The target is bacterial Endonuclease V, a nuclease that acts on deaminated nucleic acids.

Target sequence: MKLVLDVHYRDDDFAKVAGILFQEWESDAVEATLVKTIPQIAPYEPGSFFKRELPCLLELIHDIDHPLETIVIDGFVTLGQDQRPGLGAHLFHQLNEQIPVIGVAKSRFANTPDETRIYRGESQNPLYVTSLGISLSEAKCKITTMHGAFRFPTLLKRVDQICRADDEITET

The site spans a strand from Asp6 to Tyr9, a loop running from Tyr44 toward Phe49, and a loop from Lys106 to Ala110. The starting design, a helical minibinder of 71 residues, meets it mainly through helix 1.

Starting sequence: SLLETATDLASYAKKLTGDERIEKIINGLEGGNAIEILEKLKKILEKDPKRYKEAIKHAEKLIEQFKKAQQ

Computed backbone of the complex, before any changes:
Amino acid sequence: MKLVLDVHYRDDDFAKVAGILFQEWESDAVEATLVKTIPQIAPYEPGSFFKRELPCLLELIHDIDHPLETIVIDGFVTLGQDQRPGLGAHLFHQLNEQIPVIGVAKSRFANTPDETRIYRGESQNPLYVTSLGISLSEAKCKITTMHGAFRFPTLLKRVDQICRADDEITET
Amino acid sequence: SLLETATDLASYAKKLTGDERIEKIINGLEGGNAIEILEKLKKILEKDPKRYKEAIKHAEKLIEQFKKAQQ
Repeated sequence: MKLVLDVHYRDDDFAKVAGILFQEWESDAVEATLVKTIPQIAPYEPGSFFKRELPCLLELIHDIDHPLETIVIDGFVTLGQDQRPGLGAHLFHQLNEQIPVIGVAKSRFANTPDETRIYRGESQNPLYVTSLGISLSEAKCKITTMHGAFRFPTLLKRVDQICRADDEITET
Repeated sequence: SLLETATDLASYAKKLTGDERIEKIINGLEGGNAIEILEKLKKILEKDPKRYKEAIKHAEKLIEQFKKAQQ
């Protein structure tokens, strides 16, 4: 089972974390959707945003009963040419290095290596792929083959939309 | 570095606001005038100054740090 994750912050107090479980890289078929609101998040520390987000991801992952083959996050596993640990590296280590983590970022981080770039659909704007537990070449291949004709894979866009959705339900 | 801290703050601000314009701001930090770009980030945050008060405070401190580094 493969997992895509994202987080949206409502205020200083709350984060909404969402996950989509799916079986095949090329498919848009959803096995399950998970949503969790985290009411007690740490303050933002300059240069250390991962300290806010990592606990939120772990809270949702701990609710998953399925074996995980790969986790995909919105962001970086490693940062820059020096490959400093980012959000994904911290996640990989917290999961005892047993589950590959792929990071997909829409924007550069400082000194992001050119080798991280992929292009999808007709877009001339790259995505930036990093990984631990799986080779960069394989990670780039998997993200490139994900469902969708656009820059962003269908399931990554869907999980982003789910975590951004308003908690108020309007049934009109 | 200051550039890394600026990119980190902008990444947080993107997930806080959901504003897609911040993607272009992040990509501009390496190639442009960081103070000018951080002012654009602050302008986006200031559309809801009560909600984004802490992020605005961090942006202001970072702008000051870039200004001192230019002296």

All structures and binding outcomes here are computed by a prediction model, not measured. Each mutant is built on and compared with the template, the leading design at that point.

## Mutant 1: K14T and L16Q

When K14T and L16Q are applied, predicted binding weakens. Binder Thr14 removes a positive charge from beside target Lys106 but makes no lasting contact. Binder Gln16 still touches target Tyr9, and trades leucine's packing against target Asp11 for hydrogen bonds to that residue's backbone and to Arg52. Helix 1 also loses its hydrogen bonds to target Tyr44. The two changes cannot be separated, and neither is kept.

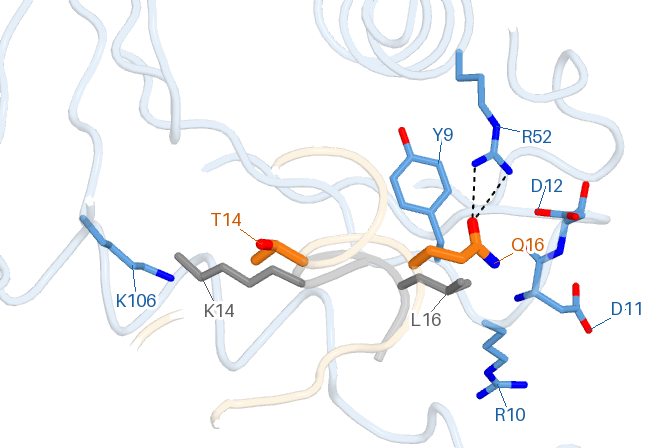
L16Q and K14T near target Tyr9, Asp11, Arg52 and Lys106, with old side chains in gray, new ones in orange and target residues in blue. The close-ups each come from a single predicted structure, whose polar contacts are dashed; some don't hold up in repeat predictions, and the text doesn't count them.

## Mutant 2: E23K

With E23K in place, the binder is expected to bind worse. In the template, Glu23 of helix 2 forms a salt bridge with target Arg151 and lies against target Lys106. A lysine would plausibly be repelled by both, although the mutant's placement is too uncertain to show this. Glu23 stays.

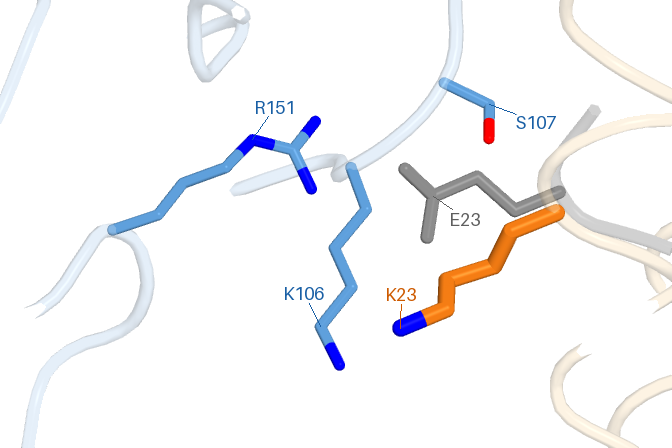
E23K with target Lys106, Ser107 and Arg151.

## Mutant 3: E4D and L9R

With E4D and L9R applied, predicted binding is greatly reduced, and the model finds no reliable bound arrangement. In the template, binder Glu4 pairs with target Arg84 and touches Phe109, while binder Leu9 rests against target Tyr44. Aspartate shortens the first side chain, and arginine puts a charge in a hydrophobic contact. Either could be responsible, and both are dropped.

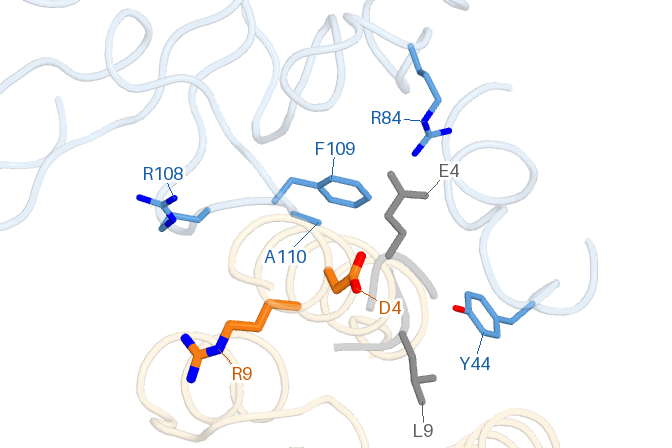
E4D and L9R laid onto the earlier design's pose, with target Tyr44, Arg84 and Phe109.

## Mutant 4: L9R and E30F

The predicted effect of L9R with E30F is strongly unfavorable, again without a dependable placement. E30F removes the binder's salt bridge to target Arg108 and its hydrogen bond to the target Asn111 backbone. L9R is common to this mutant and the previous one, which suggests that arginine is poorly suited beside target Tyr44, though it is never tested alone. The template is unchanged.

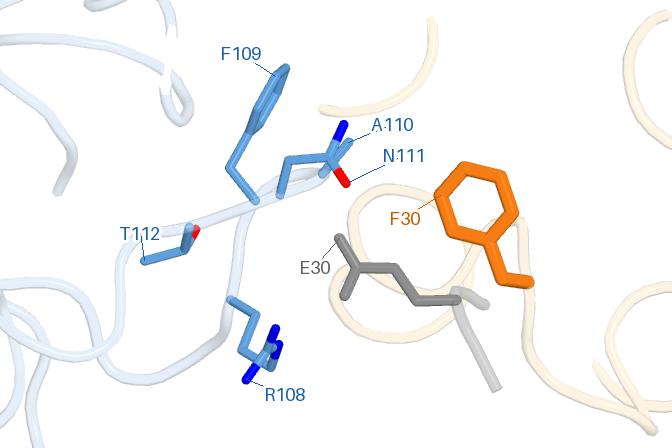
E30F laid onto the earlier design's pose, with target Arg108, Phe109, Ala110 and Asn111.

## Mutant 5: T7F

The T7F mutant looks like an improvement in the model. Binder Thr7, on helix 1, touches only target Phe109, whereas Phe7 spreads across target Arg108, Phe109 and Ala110. The larger nonpolar surface probably covers this loop better, outweighing the loss of a backbone hydrogen bond from binder Glu23 to target Ser107. This mutant becomes the template.

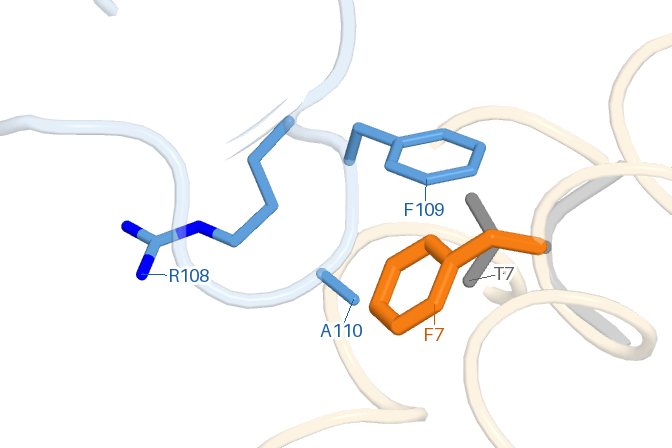
T7F with target Arg108, Phe109 and Ala110.

## Mutant 6: T5M

Relative to the new template, T5M lowers predicted affinity. Binder Met5 keeps threonine's contact with target Pro46 and extends to Gly47. Farther along the helix, however, binder Lys15 loses its packing against target Glu53 and Asp74 and its hydrogen bond to the Asp74 backbone. The longer side chain may shift the helix enough to offset its local gain. Thr5 is retained.

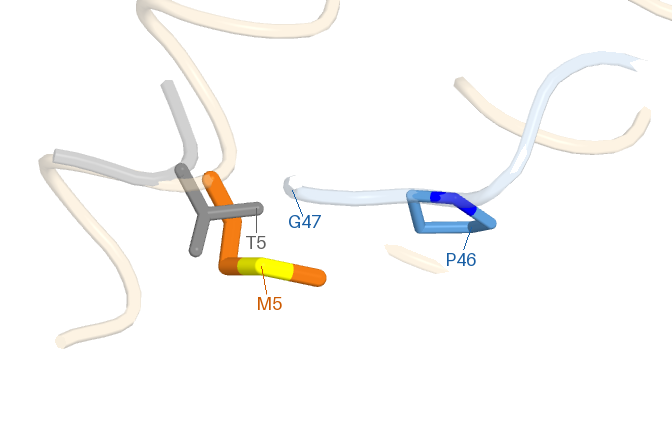
T5M with target Pro46 and Gly47.

## Mutant 7: T5M and E23Q

When T5M is combined with E23Q, the modelled interaction weakens. Binder Met5 again reaches target Pro46 and Gly47, and Lys15 again loses its bond to the target Asp74 backbone. Neutral Gln23 lies against target Lys106 but gives up the salt bridge to Arg151. Because T5M is unfavorable alone, the share due to E23Q is unclear. Neither is kept.

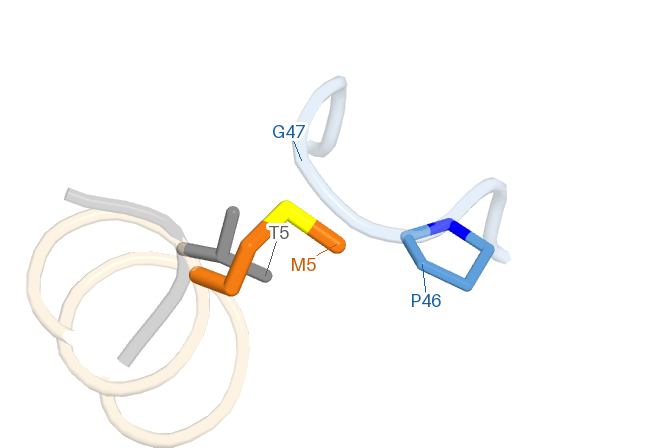
T5M with target Pro46 and Gly47.

## Mutant 8: E4Q and E30G

With E4Q and E30G in place, the binder is predicted to bind about as well as before. Binder Gln4 only grazes target Arg84 and Phe109, and Gly30, in a binder loop, makes no persistent contact. Losing the salt bridges to target Arg84 and Arg108 thus appears to cost little, perhaps because exposed ion pairs compete with water. This strengthens the suspicion against L9R in mutants 3 and 4. The template stands.

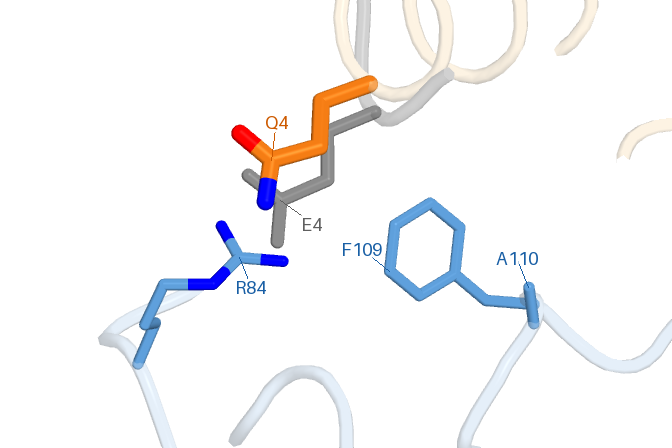
E4Q with target Arg84, Phe109 and Ala110.

## Mutant 9: S11R and G28A

With S11R and G28A applied, predicted binding is enhanced. Binder Ser11 only brushes target Phe49. Arg11 extends toward target Asp74, Gly75 and Ala105 as well, but its contacts are also faint. Binder position 28 has no regular contact with the target before or after, though alanine generally favors a helix more than glycine and may steady helix 2. The contacts do not explain the gain, and both changes enter the template.

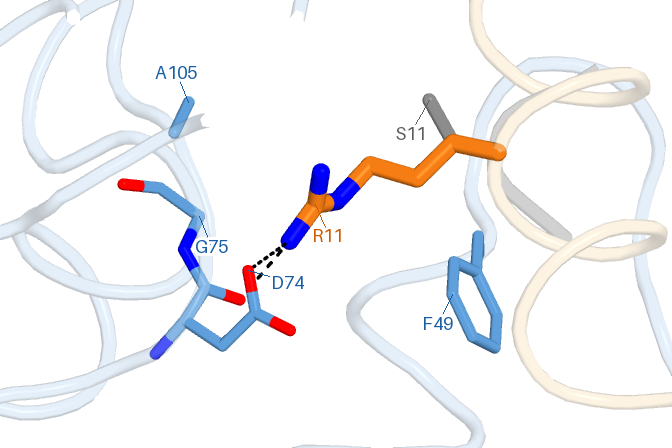
S11R with target Phe49, Asp74, Gly75 and Ala105.

## Mutant 10: Y12R and E23P

The computed effect of Y12R with E23P is strongly unfavorable, and the binder's position becomes uncertain. In the template, Tyr12 nestles among target Tyr9, Tyr44, Phe49 and Arg52, hydrogen bonding to target Asp12 and Arg52. Arginine removes the ring from this aromatic cluster, while Pro23 forfeits the salt bridge to target Arg151 and may distort helix 2. Either could explain the result, and both are discarded.

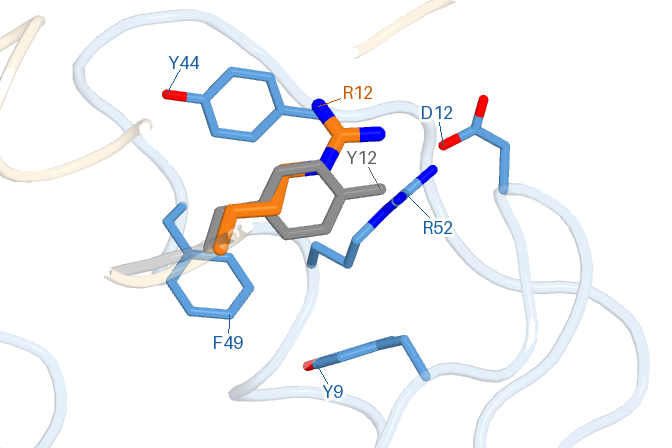
Y12R laid onto the earlier design's pose, with target Tyr9, Asp12, Tyr44, Phe49 and Arg52.

## Mutant 11: K15Y

In the model, K15Y is a large step backward. Binder Lys15 reaches into an acidic pocket, forming salt bridges with target Asp6 and Glu53 and a hydrogen bond to the Asp74 backbone. Its own backbone bonds to target His8 and Tyr9. Tyr15 keeps only the packing against target Tyr9 and Phe49. A bulky, neutral ring apparently cannot replace the charged amine, and Lys15 stays.

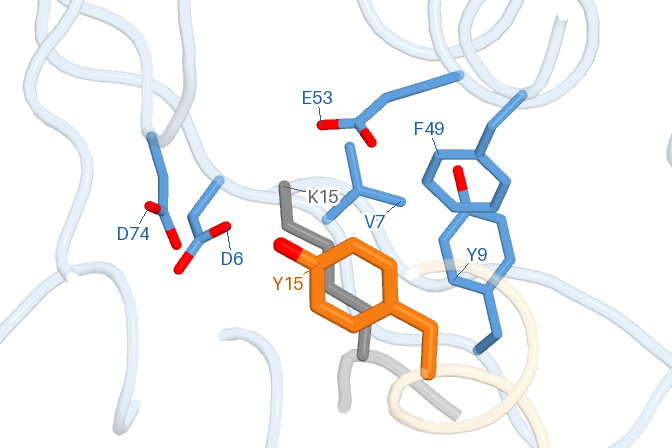
K15Y with target Asp6, Tyr9, Phe49, Glu53 and Asp74.

## Mutant 12: L16I

Against the template, L16I lowers predicted affinity. Binder Ile16 still touches target Tyr9 but no longer Asp11, and the neighboring Lys15 rearranges its contacts in the acidic pocket. Gln16 in mutant 1 also loses the packing against target Asp11, so leucine's shape may matter as well as its hydrophobicity. Leu16 is retained.

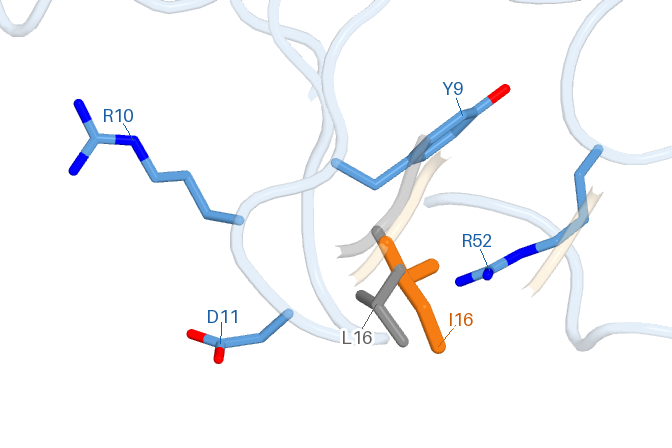
L16I with target Tyr9, Arg10, Asp11 and Arg52.

## Mutant 13: K15H and T17G

When K15H and T17G are applied, binding is expected to weaken. Binder His15 preserves the backbone bonds to target His8 and Tyr9 and the packing against Tyr9 and Phe49, but loses the salt bridges to Asp6 and Glu53. Binder position 17 stays marginal to the interface, although glycine may loosen the end of helix 1. As with K15Y, the missing charge is a likely cause, but T17G may contribute. Neither is kept.

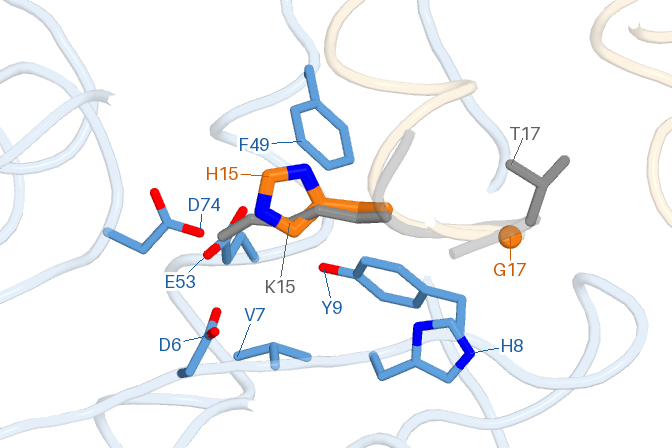
K15H and T17G with target Asp6, His8, Tyr9, Phe49 and Glu53.

## Mutant 14: L9F and K14Y

With L9F and K14Y in place, the binder is predicted to bind better. Binder Phe9 keeps leucine's packing and backbone hydrogen bond with target Tyr44. Binder Tyr14 replaces a lysine that sat near the similarly charged target Lys106. It rests against target His8 and Lys106 and hydrogen bonds to Lys106 and Arg164. Binder Arg11 also gains a salt bridge to target Glu53, while Tyr12 loses touch with target Arg52.

Thr14 in mutant 1 also removes the charge but adds no contact, so tyrosine's reach may be what helps, though neither change is isolated. Both enter the template.

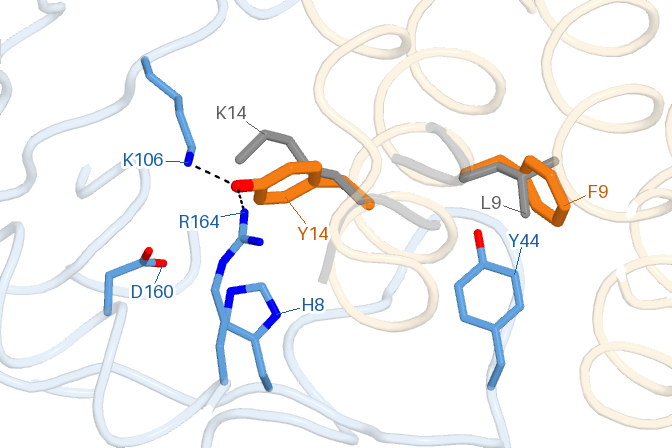
K14Y and L9F with target His8, Tyr44, Lys106 and Arg164.

## Mutant 15: F7M and R11S

With F7M and R11S applied, predicted binding is maintained. Binder Met7 covers target Phe109 and Ala110 but not Arg108. Binder Ser11 touches target Phe49 but loses arginine's bonds to Glu53 and the Asp74 backbone. Methionine thus seems an adequate substitute and Arg11 dispensable here, unless the two effects offset each other. The template is unchanged.

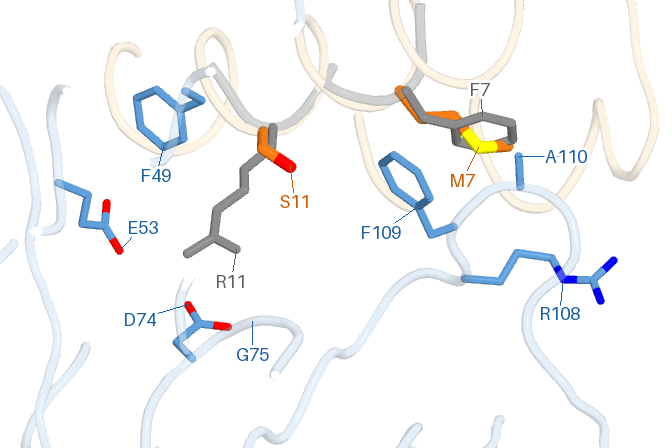
F7M and R11S with target Phe49, Glu53, Asp74, Arg108, Phe109 and Ala110.

## What the target favors

The best design is mutant 14, which carries T7F, L9F, S11R, K14Y and G28A. Its modelled interface is confident, and it is predicted to bind far better than the starting design.

Final sequence: SLLETAFDFARYAYKLTGDERIEKIINALEGGNAIEILEKLKKILEKDPKRYKEAIKHAEKLIEQFKKAQQ

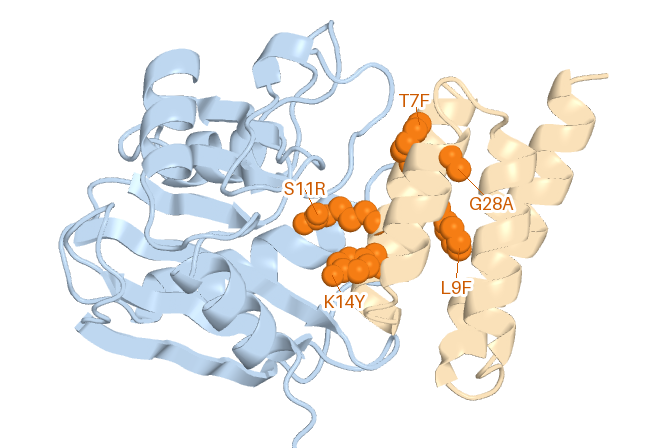
The whole final complex, with the target in pale blue, the binder in pale orange and side chains that differ from the start as orange spheres.

The predictions favor an interface carried by binder helix 1, with Lys15 in the acidic pocket of target Asp6, Glu53 and Asp74. They favor a large nonpolar side chain at binder position 7 against target Phe109, leucine or phenylalanine at 9 against target Tyr44, and leucine at 16. Tyrosine appears to suit position 12, beside target Tyr44 and Phe49, and position 14, beside target His8 and Lys106. Binder Asp8, which is never varied, hydrogen bonds to the target loop from Tyr44 to Phe49. On helix 2, glutamate is preferred at 23, facing target Arg151.

The salt bridges from binder positions 4, 11 and 30 appear less important. The predictions argue against replacing Lys15, reversing the charge at 23, and placing methionine at 5 or isoleucine at 16. Arginine at 9 or 12 and proline at 23 are also suspect, although each is seen only alongside another change.